Reshaping a minibinder for the CS domain of TDRD12

The starting design is a 67-residue minibinder that lays its third strand alongside a target strand and rests its helix on the neighbouring sheet. Its target is the CS domain of the putative ATP-dependent RNA helicase TDRD12 from Bombyx mori.

Target sequence: LSKPKICWSQNKNTVKLKILIAGIEDYKLKIEDRAVAFSANHCDVEYGFKLELYGVVDVNKSRHSNKGQYVLVTMTKLMCRNWLALT

Starting binder: QNYKIEILKQRVFFKDGAYYFRSRARVTDEKTKSPEIIDMQMEMEPGESVKEARAESKRLLQSMLND

Folding the sequences together gives this model.
């Protein structure tokens, strides 16, 4: 199971995660209050990961979409403060 | 897209077999004048120089501001 490269950014309210797989057609992404899970089949390669997040997110205010060059995950923090790390 | 970006801190570190580039910036929306601190972290490619990582980090930051 291959782990795609990711980058992330944050402000006080939001964590954004970019999953750096271009041209993906189909993927599964599950956002839980303290975890995010990704899986996809792309070009005969199985990708996947699960991250245990540093802080808690509001699942109902979190979203994801395919941007072509990457999958963007935007997570709203439950408590508005900077995280020390992603996990 | 009218953002003023001020780099506050950047560093490279090694963790779990890979190098990472981390950047902290103060970003000000020119319309609202409200500053905001944004942290960004990316995994570096093997053999990537710090100069290359810095440029890629800036592109990624700009992209995230426009998302």
């Amino acid at each position: 199971l291959s782990k795609p490269k990711i980058c992330w950014s944050q402000n006080k309210n939001t964590v954004k995660l970019k999953i750096l797989i271009a041209g993906i057609e189909d993927y599964k992404l599950k956002i839980e209050d303290r975890a995010v899970a990704f899986s996809a089949n792309h070009c005969d390669v199985e990708y996947g990961f699960k991250l245990e997040l540093y802080g808690v997110v509001d699942v109902n205010k979190s979203r994801h979409s395919n941007k072509g060059q990457y999958v963007l995950v935007t997570m709203t923090k439950l408590m508005c403060r900077n995280w020390l790390a992603l996990t | 897209q009218n953002y003023k970006i001020e780099i506050l801190k950047q560093r490279v570190f090694f963790k779990d077999g890979a190098y990472y580039f981390r950047s902290r910036a103060r970003v000000t929306d020119e319309k609202t004048k409200s500053p905001e601190i944004i942290d960004m972290q990316m995994e570096m490619e093997p053999g990537e120089s710090v100069k290359e990582a810095r440029a890629e980090s800036k592109r990624l930051l700009q992209s995230m501001l426009n998302d």

Binder Asp39 and Gln41 pair backbone to backbone with target Gln10 and Trp8, while binder Arg22 leans on Trp8. From the helix, binder Met64 covers target Cys7, Trp8, Ser9 and Lys18. All structures and outcomes here are computed predictions about the interface, unsupported by experiment.

1. Problem: In the binder's helix, Leu60 rests on target Cys7, and Ser63 hydrogen-bonds to target Lys18 and Tyr70. What do Leu60Ile and Ser63Asn do? Solution: The pair is predicted to impair binding and is dropped. Ile60 still meets Cys7, but Asn63 makes neither hydrogen bond, and binder Met64 slips off target Trp8 and Ser9. These losses may explain the result, though either mutation could be responsible.

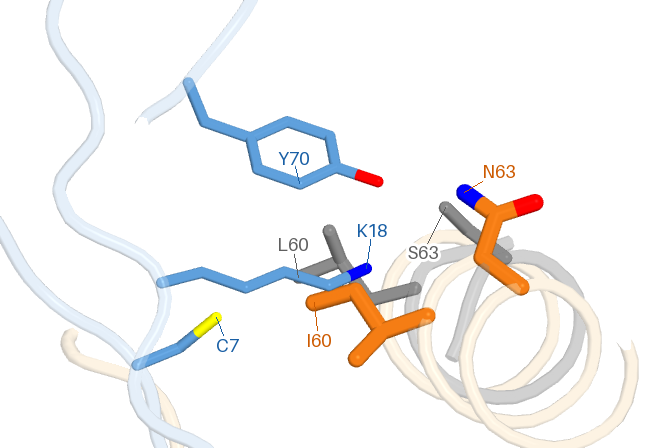
Leu60Ile and Ser63Asn near target Cys7, Lys18 and Tyr70, with old side chains gray, new ones orange and target residues blue. The close-ups each come from a single predicted structure, whose polar contacts are dashed; the discussion ignores those that don't recur across predictions.

2. Problem: Binder Tyr20, in the second strand, has no lasting target contact, and Ile38, in the third, only grazes target Ser9 and Gln10. How do Tyr20Phe and Ile38Tyr fare? Solution: The variant outperforms the start in silico and becomes the best design so far. Tyr38 lies against target Gln10 and Asn11 and hydrogen-bonds to the latter, while Phe20 stays out of contact. Tyrosine's reach and polarity plausibly suit this patch, although its effect is not isolated.

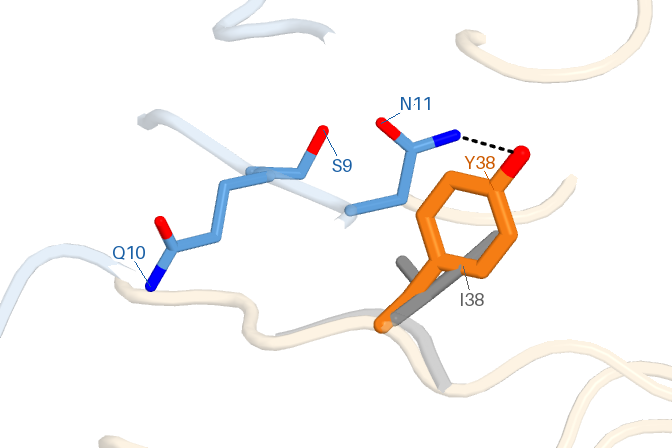
Ile38Tyr beside target Ser9, Gln10 and Asn11.

3. Problem: Binder Asp39 holds target Gln10 through packing and hydrogen bonds, while Leu60 now only skims target Cys7 and Lys18. What follows from Asp39Ser and Leu60Tyr? Solution: They are predicted to destabilize the complex severely and are discarded. Tyr60 spreads over target Cys7, Trp8, Ser9 and Lys18. However, Ser39 keeps only the hydrogen bonds, and binder Arg22 loses target Trp8 and Leu84, so the added bulk may come at the cost of more useful contacts.

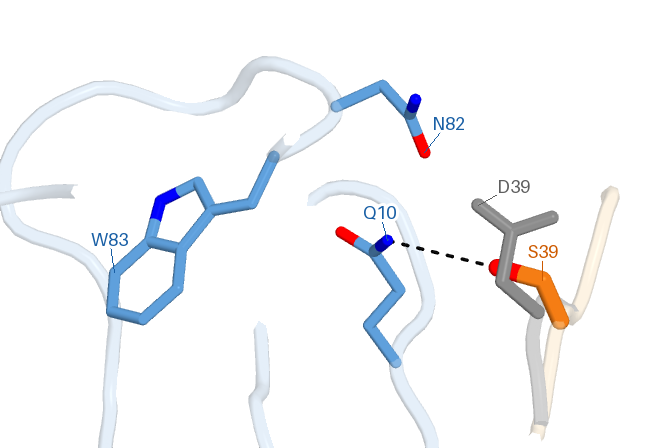
Asp39Ser with target Gln10, Asn82 and Trp83.

4. Problem: On the binder's third strand, Tyr38 engages target Gln10 and Asn11, and Met40 sits against target Cys7 and Ser9. What happens with Tyr38Gln and Met40Leu? Solution: Together they are predicted to improve binding, and both are kept. Each new side chain touches the target only lightly, while binder Asp67 gains a salt bridge to target Lys18. That bridge may help, but the local contacts do not explain the gain.

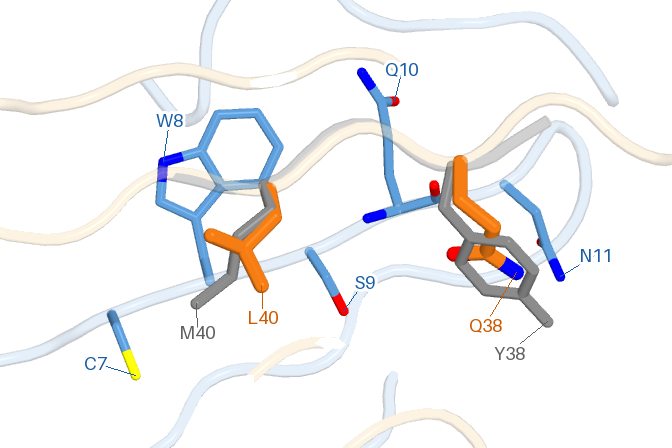
Met40Leu and Tyr38Gln along target Cys7 through Asn11.

5. Problem: Binder Gln38 brushes target Gln10 and Asn11, and Leu40 brushes target Trp8 and Ser9. What if Gln38Ile and Leu40Met restore the starting residues? Solution: This variant underperforms the best design so far by a wide margin in silico and is set aside. Both restored residues make only faint contact, and binder Met64 loses its hold on target Cys7 and Trp8. These strand positions may therefore influence how the helix sits.

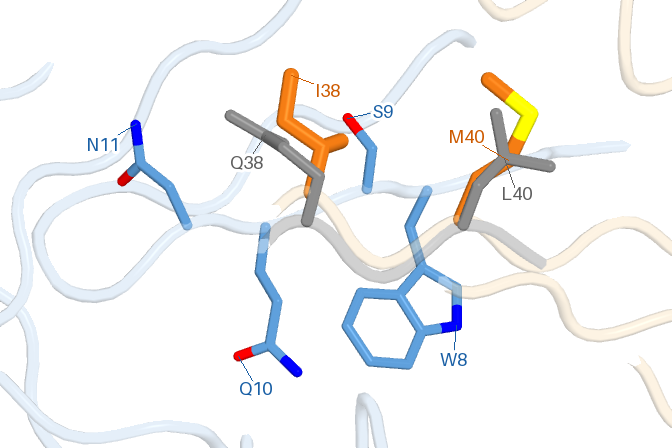
Gln38Ile and Leu40Met opposite target Trp8, Ser9, Gln10 and Asn11.

6. Problem: Binder Met64 covers target Cys7, Trp8, Ser9 and Lys18 and makes a backbone hydrogen bond to Lys16, whereas binder Gln38 hardly engages. What comes of Gln38Ile with Met64Leu? Solution: The combination is predicted to be very harmful, so neither stays. Ile38 remains peripheral, and Leu64 lies only against target Lys16 and Lys18. Leucine seems too short to reach the strand around Trp8, though Ile38 may share the blame.

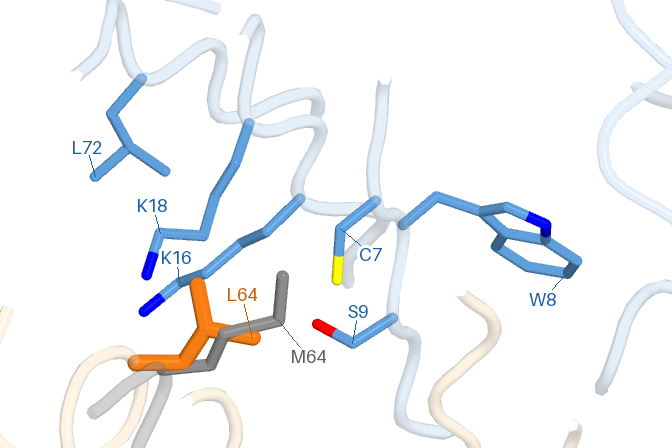
Met64Leu among target Cys7, Trp8, Ser9, Lys16, Lys18 and Leu72.

7. Problem: Binder Gln38 sits at the fringe of target Gln10 and Asn11, and helix residue Ser57 has no persistent target contact. How does the design respond to Gln38Tyr and Ser57Gly? Solution: It underperforms in silico, and the pair is dropped. Tyr38 packs against and hydrogen-bonds to Asn11, but binder Asp67 loses its bridge to target Lys18. Glycine tends to loosen helices, which could outweigh anything tyrosine adds.

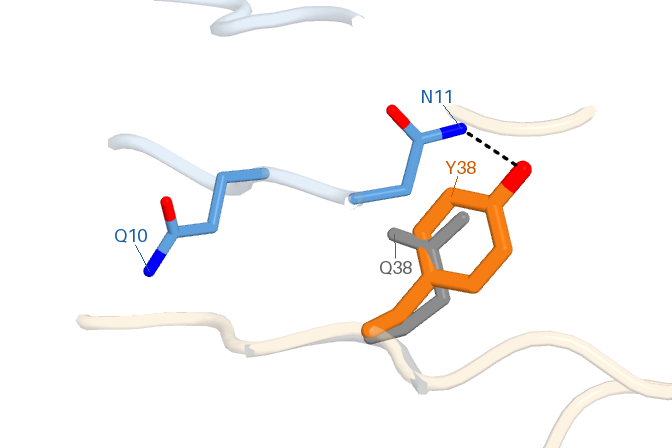
Gln38Tyr next to target Gln10 and Asn11.

8. Problem: Binder Lys15, in the first strand, makes no regular contact, and Ile37, in the third, just reaches target Gln10, Asn11 and Asn82. What is the effect of Lys15Asn and Ile37His? Solution: The mutations are predicted to be harmless but bring no gain and are not kept. Asn15 remains unengaged and His37 only grazes Gln10 and Asn11, suggesting that neither side chain carries much of the interface.

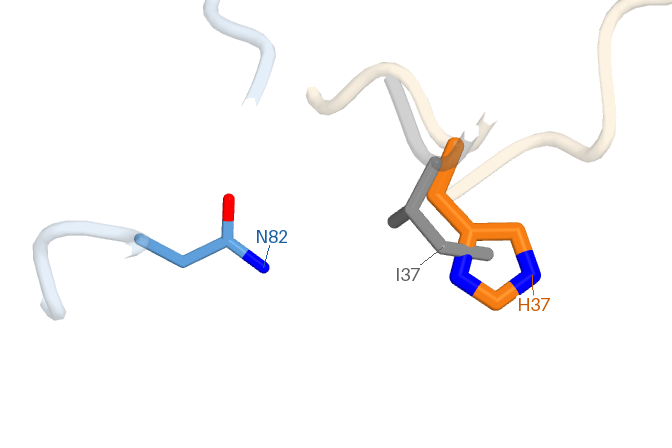
Ile37His near target Asn82.

9. Problem: From the binder's second strand, Arg22 leans on target Trp8 and hydrogen-bonds to the backbone of target Leu84; binder Leu40 skims Trp8 and Ser9. What do Arg22Met and Leu40Tyr bring? Solution: They are predicted to impair binding greatly and are rejected. Tyr40 settles against target Cys7 and Ser9, but Met22 loses steady contact. Methionine cannot replace arginine's side-chain hydrogen bond, a likely cost, although the bulky tyrosine may also contribute.

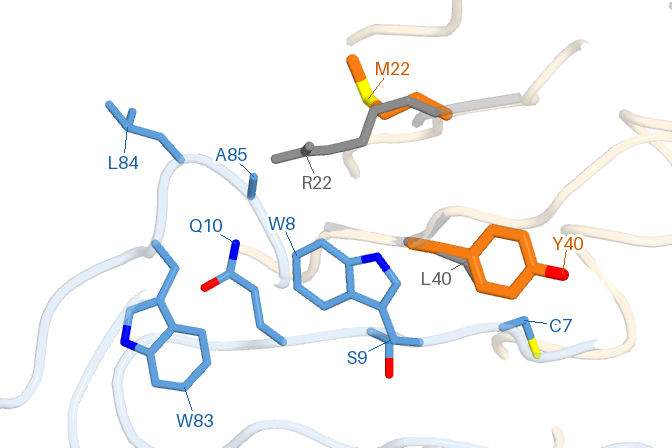
Arg22Met and Leu40Tyr with target Cys7 through Gln10 and Trp83 through Ala85.

10. Problem: In the binder's helix, Lys51 has no stable target contact, while Met64 spans target Cys7, Trp8, Ser9 and Lys18. Where do Lys51Ala and Met64Phe lead? Solution: This step is predicted to stabilize the complex and gives the best design so far. Phe64 keeps methionine's contacts and adds packing against target Lys16, while binder Gln38 and Asp39 gain hydrogen bonds to Ser9. The broad ring probably fills this patch better, though Ala51, still out of contact, could favor the helix.

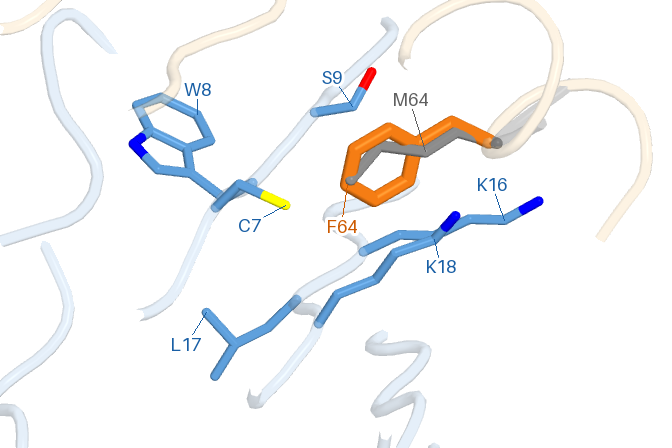
Met64Phe against target Cys7 through Ser9 and Lys16 through Lys18.

11. Problem: Binder Ile37 lightly meets target Gln10, Asn11 and Asn82, and Gln38 now hydrogen-bonds to target Ser9. How do Ile37Pro and Gln38Val compare? Solution: Predicted binding is about unchanged, and neither is adopted. Both new residues make only glancing contact, so the bond from position 38 disappears, while binder Ser63 gains one to target Tyr70. The lost bond appears dispensable or compensated.

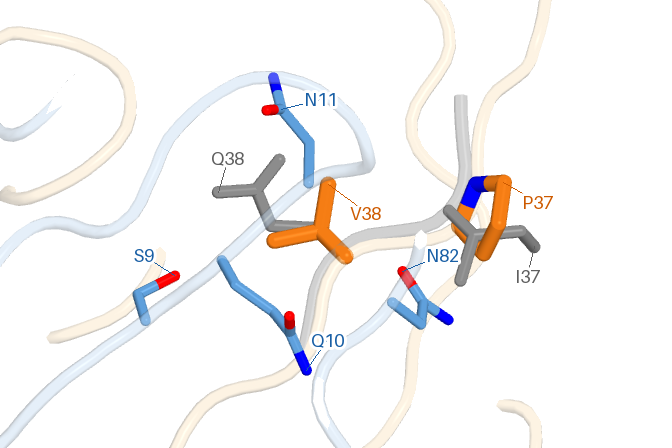
Gln38Val and Ile37Pro beside target Ser9, Gln10, Asn11 and Asn82.

12. Problem: Binder Phe64 bridges two target strands, from Cys7, Trp8 and Ser9 across to Lys16 and Lys18, while binder Ile37 remains marginal. What results from Ile37Thr and Phe64Ile? Solution: The pair is predicted to be harmful and is left behind. Thr37 is also marginal, and Ile64 retains only the two lysines. As with leucine, a shorter branched side chain apparently cannot span both strands.

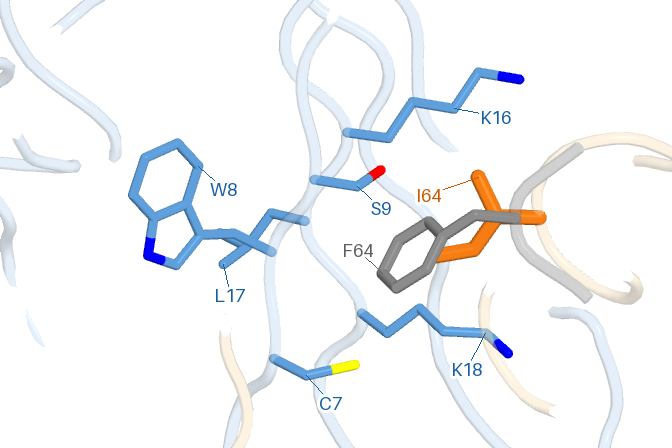
Phe64Ile facing target Cys7 through Ser9 and Lys16 through Lys18.

13. Problem: On the binder's third strand, Glu36 packs against and hydrogen-bonds to target Asn11, and Gln38 bonds to target Ser9. What do Glu36Asp and Gln38Tyr change? Solution: They are predicted to be slightly helpful, and both are carried forward. Asp36 keeps Asn11 and adds a salt bridge to target Lys12, Tyr38 rests on and bonds to Asn11, and binder Ile37 gains a backbone hydrogen bond to target Asn82. This richer polar network may account for the small gain.

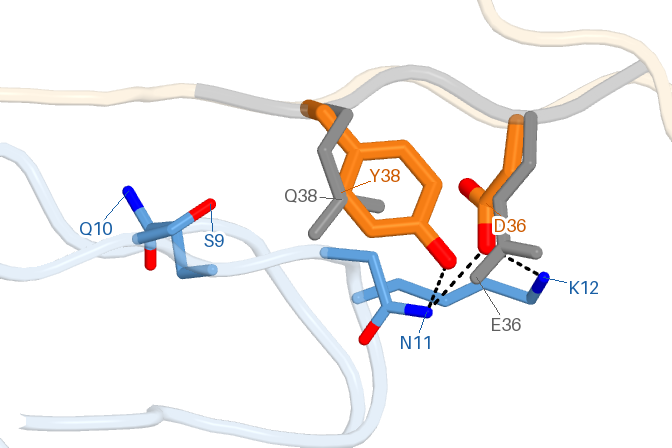
Gln38Tyr and Glu36Asp by target Ser9, Gln10, Asn11 and Lys12.

14. Problem: Binder Ile37 bonds through its backbone to target Asn82, and Phe64 still covers both target strands. What happens with Ile37Gln and Phe64Leu? Solution: In silico the variant underperforms badly, and it is discarded. Leu64 reaches only target Lys16, Gln37 loses the Asn82 bond, and binder Asp36 loses its bridge to target Lys12. Reduced coverage at position 64 again seems a likely cause, with the polar losses possibly adding to it.

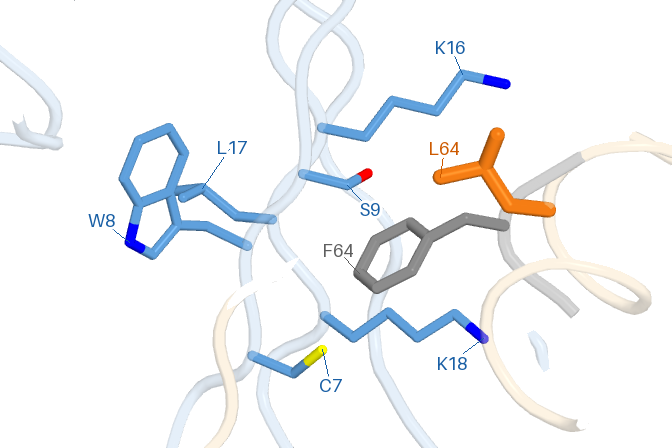
Phe64Leu over target Cys7 through Ser9 and Lys16 through Lys18.

15. Problem: At the binder's tail, Asp67 forms a salt bridge with target Lys18, hydrogen-bonds to Tyr70 and rests on Leu72; binder Ile37 bonds to target Asn82. How do Ile37Leu and Asp67Gln fare? Solution: They are predicted to be harmless, with no advantage, and are not retained. Leu37 preserves the backbone bond, and Gln67 keeps Tyr70 and Leu72 without the salt bridge. That charge pair therefore seems inessential here.

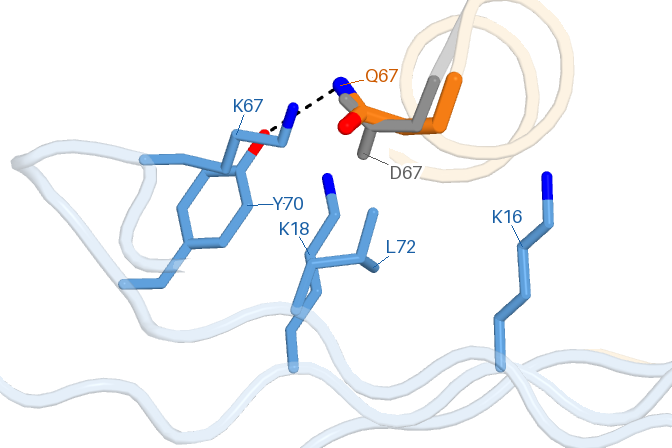
Asp67Gln amid target Lys16, Lys18, Lys67, Tyr70 and Leu72.

16. Problem: Binder Leu40 grazes target Trp8 and Ser9, and Glu45, in a binder loop, forms a salt bridge with target Lys5. What follows from Leu40Val and Glu45Phe? Solution: The variant performs about equally in silico, so the best design so far stands. Val40 nestles against Ser9, while Phe45 scarcely meets Lys5. Either the lost bridge matters little or the new packing offsets it.

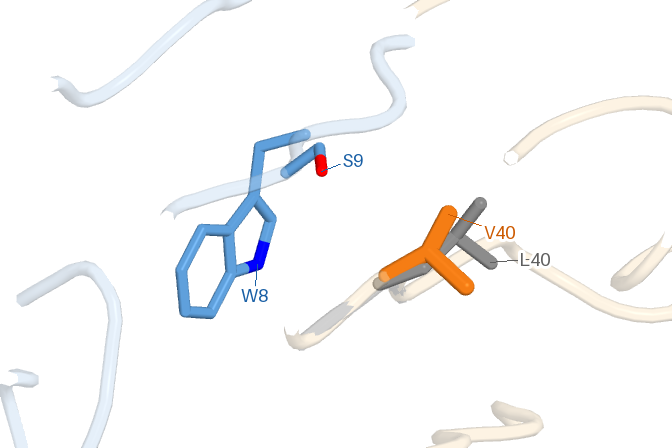
Leu40Val alongside target Trp8 and Ser9.

The best design overall comes from step 13 and far outperforms the start in silico, with a confidently predicted interface. It carries Tyr20Phe, Glu36Asp, Ile38Tyr, Met40Leu, Lys51Ala and Met64Phe.

Final binder: QNYKIEILKQRVFFKDGAYFFRSRARVTDEKTKSPDIYDLQMEMEPGESVAEARAESKRLLQSFLND

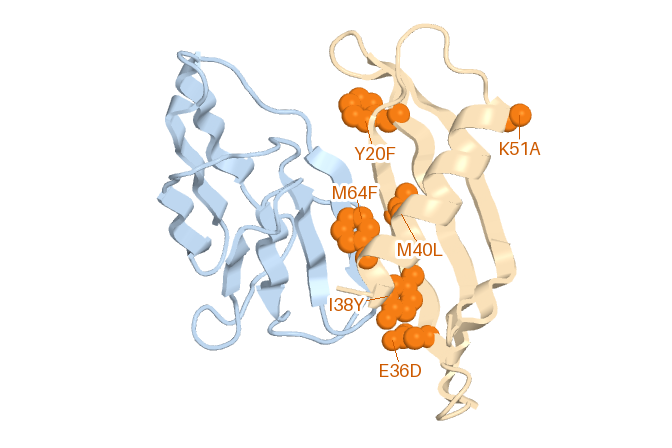
The final complex, with the target pale blue, the binder pale orange and side chains that differ from the start as orange spheres.

The predictions favor a binder that pairs its third strand with target Trp8 and Gln10 through Gln41 and Asp39, supported by Arg22 against target Trp8 and Leu84. At binder position 64 they favor a hydrophobic side chain that spans both target strands: phenylalanine appears in the best designs, and methionine also reaches across. Near target Asn11 and Lys12, binder Asp36 with Tyr38 has a slight edge, although glutamine and valine are also accommodated at 38. Leucine or valine suits binder position 40, position 37 accepts several side chains, and the charges at 45 and 67 appear optional.

The predictions disfavor leucine or isoleucine at binder position 64 most consistently. Variants that restore Ile38, put glycine in the helix, or replace Arg22, Asp39, Leu60 or Ser63 also underperform in silico. Because the mutations come in pairs, these preferences for single positions remain inferences.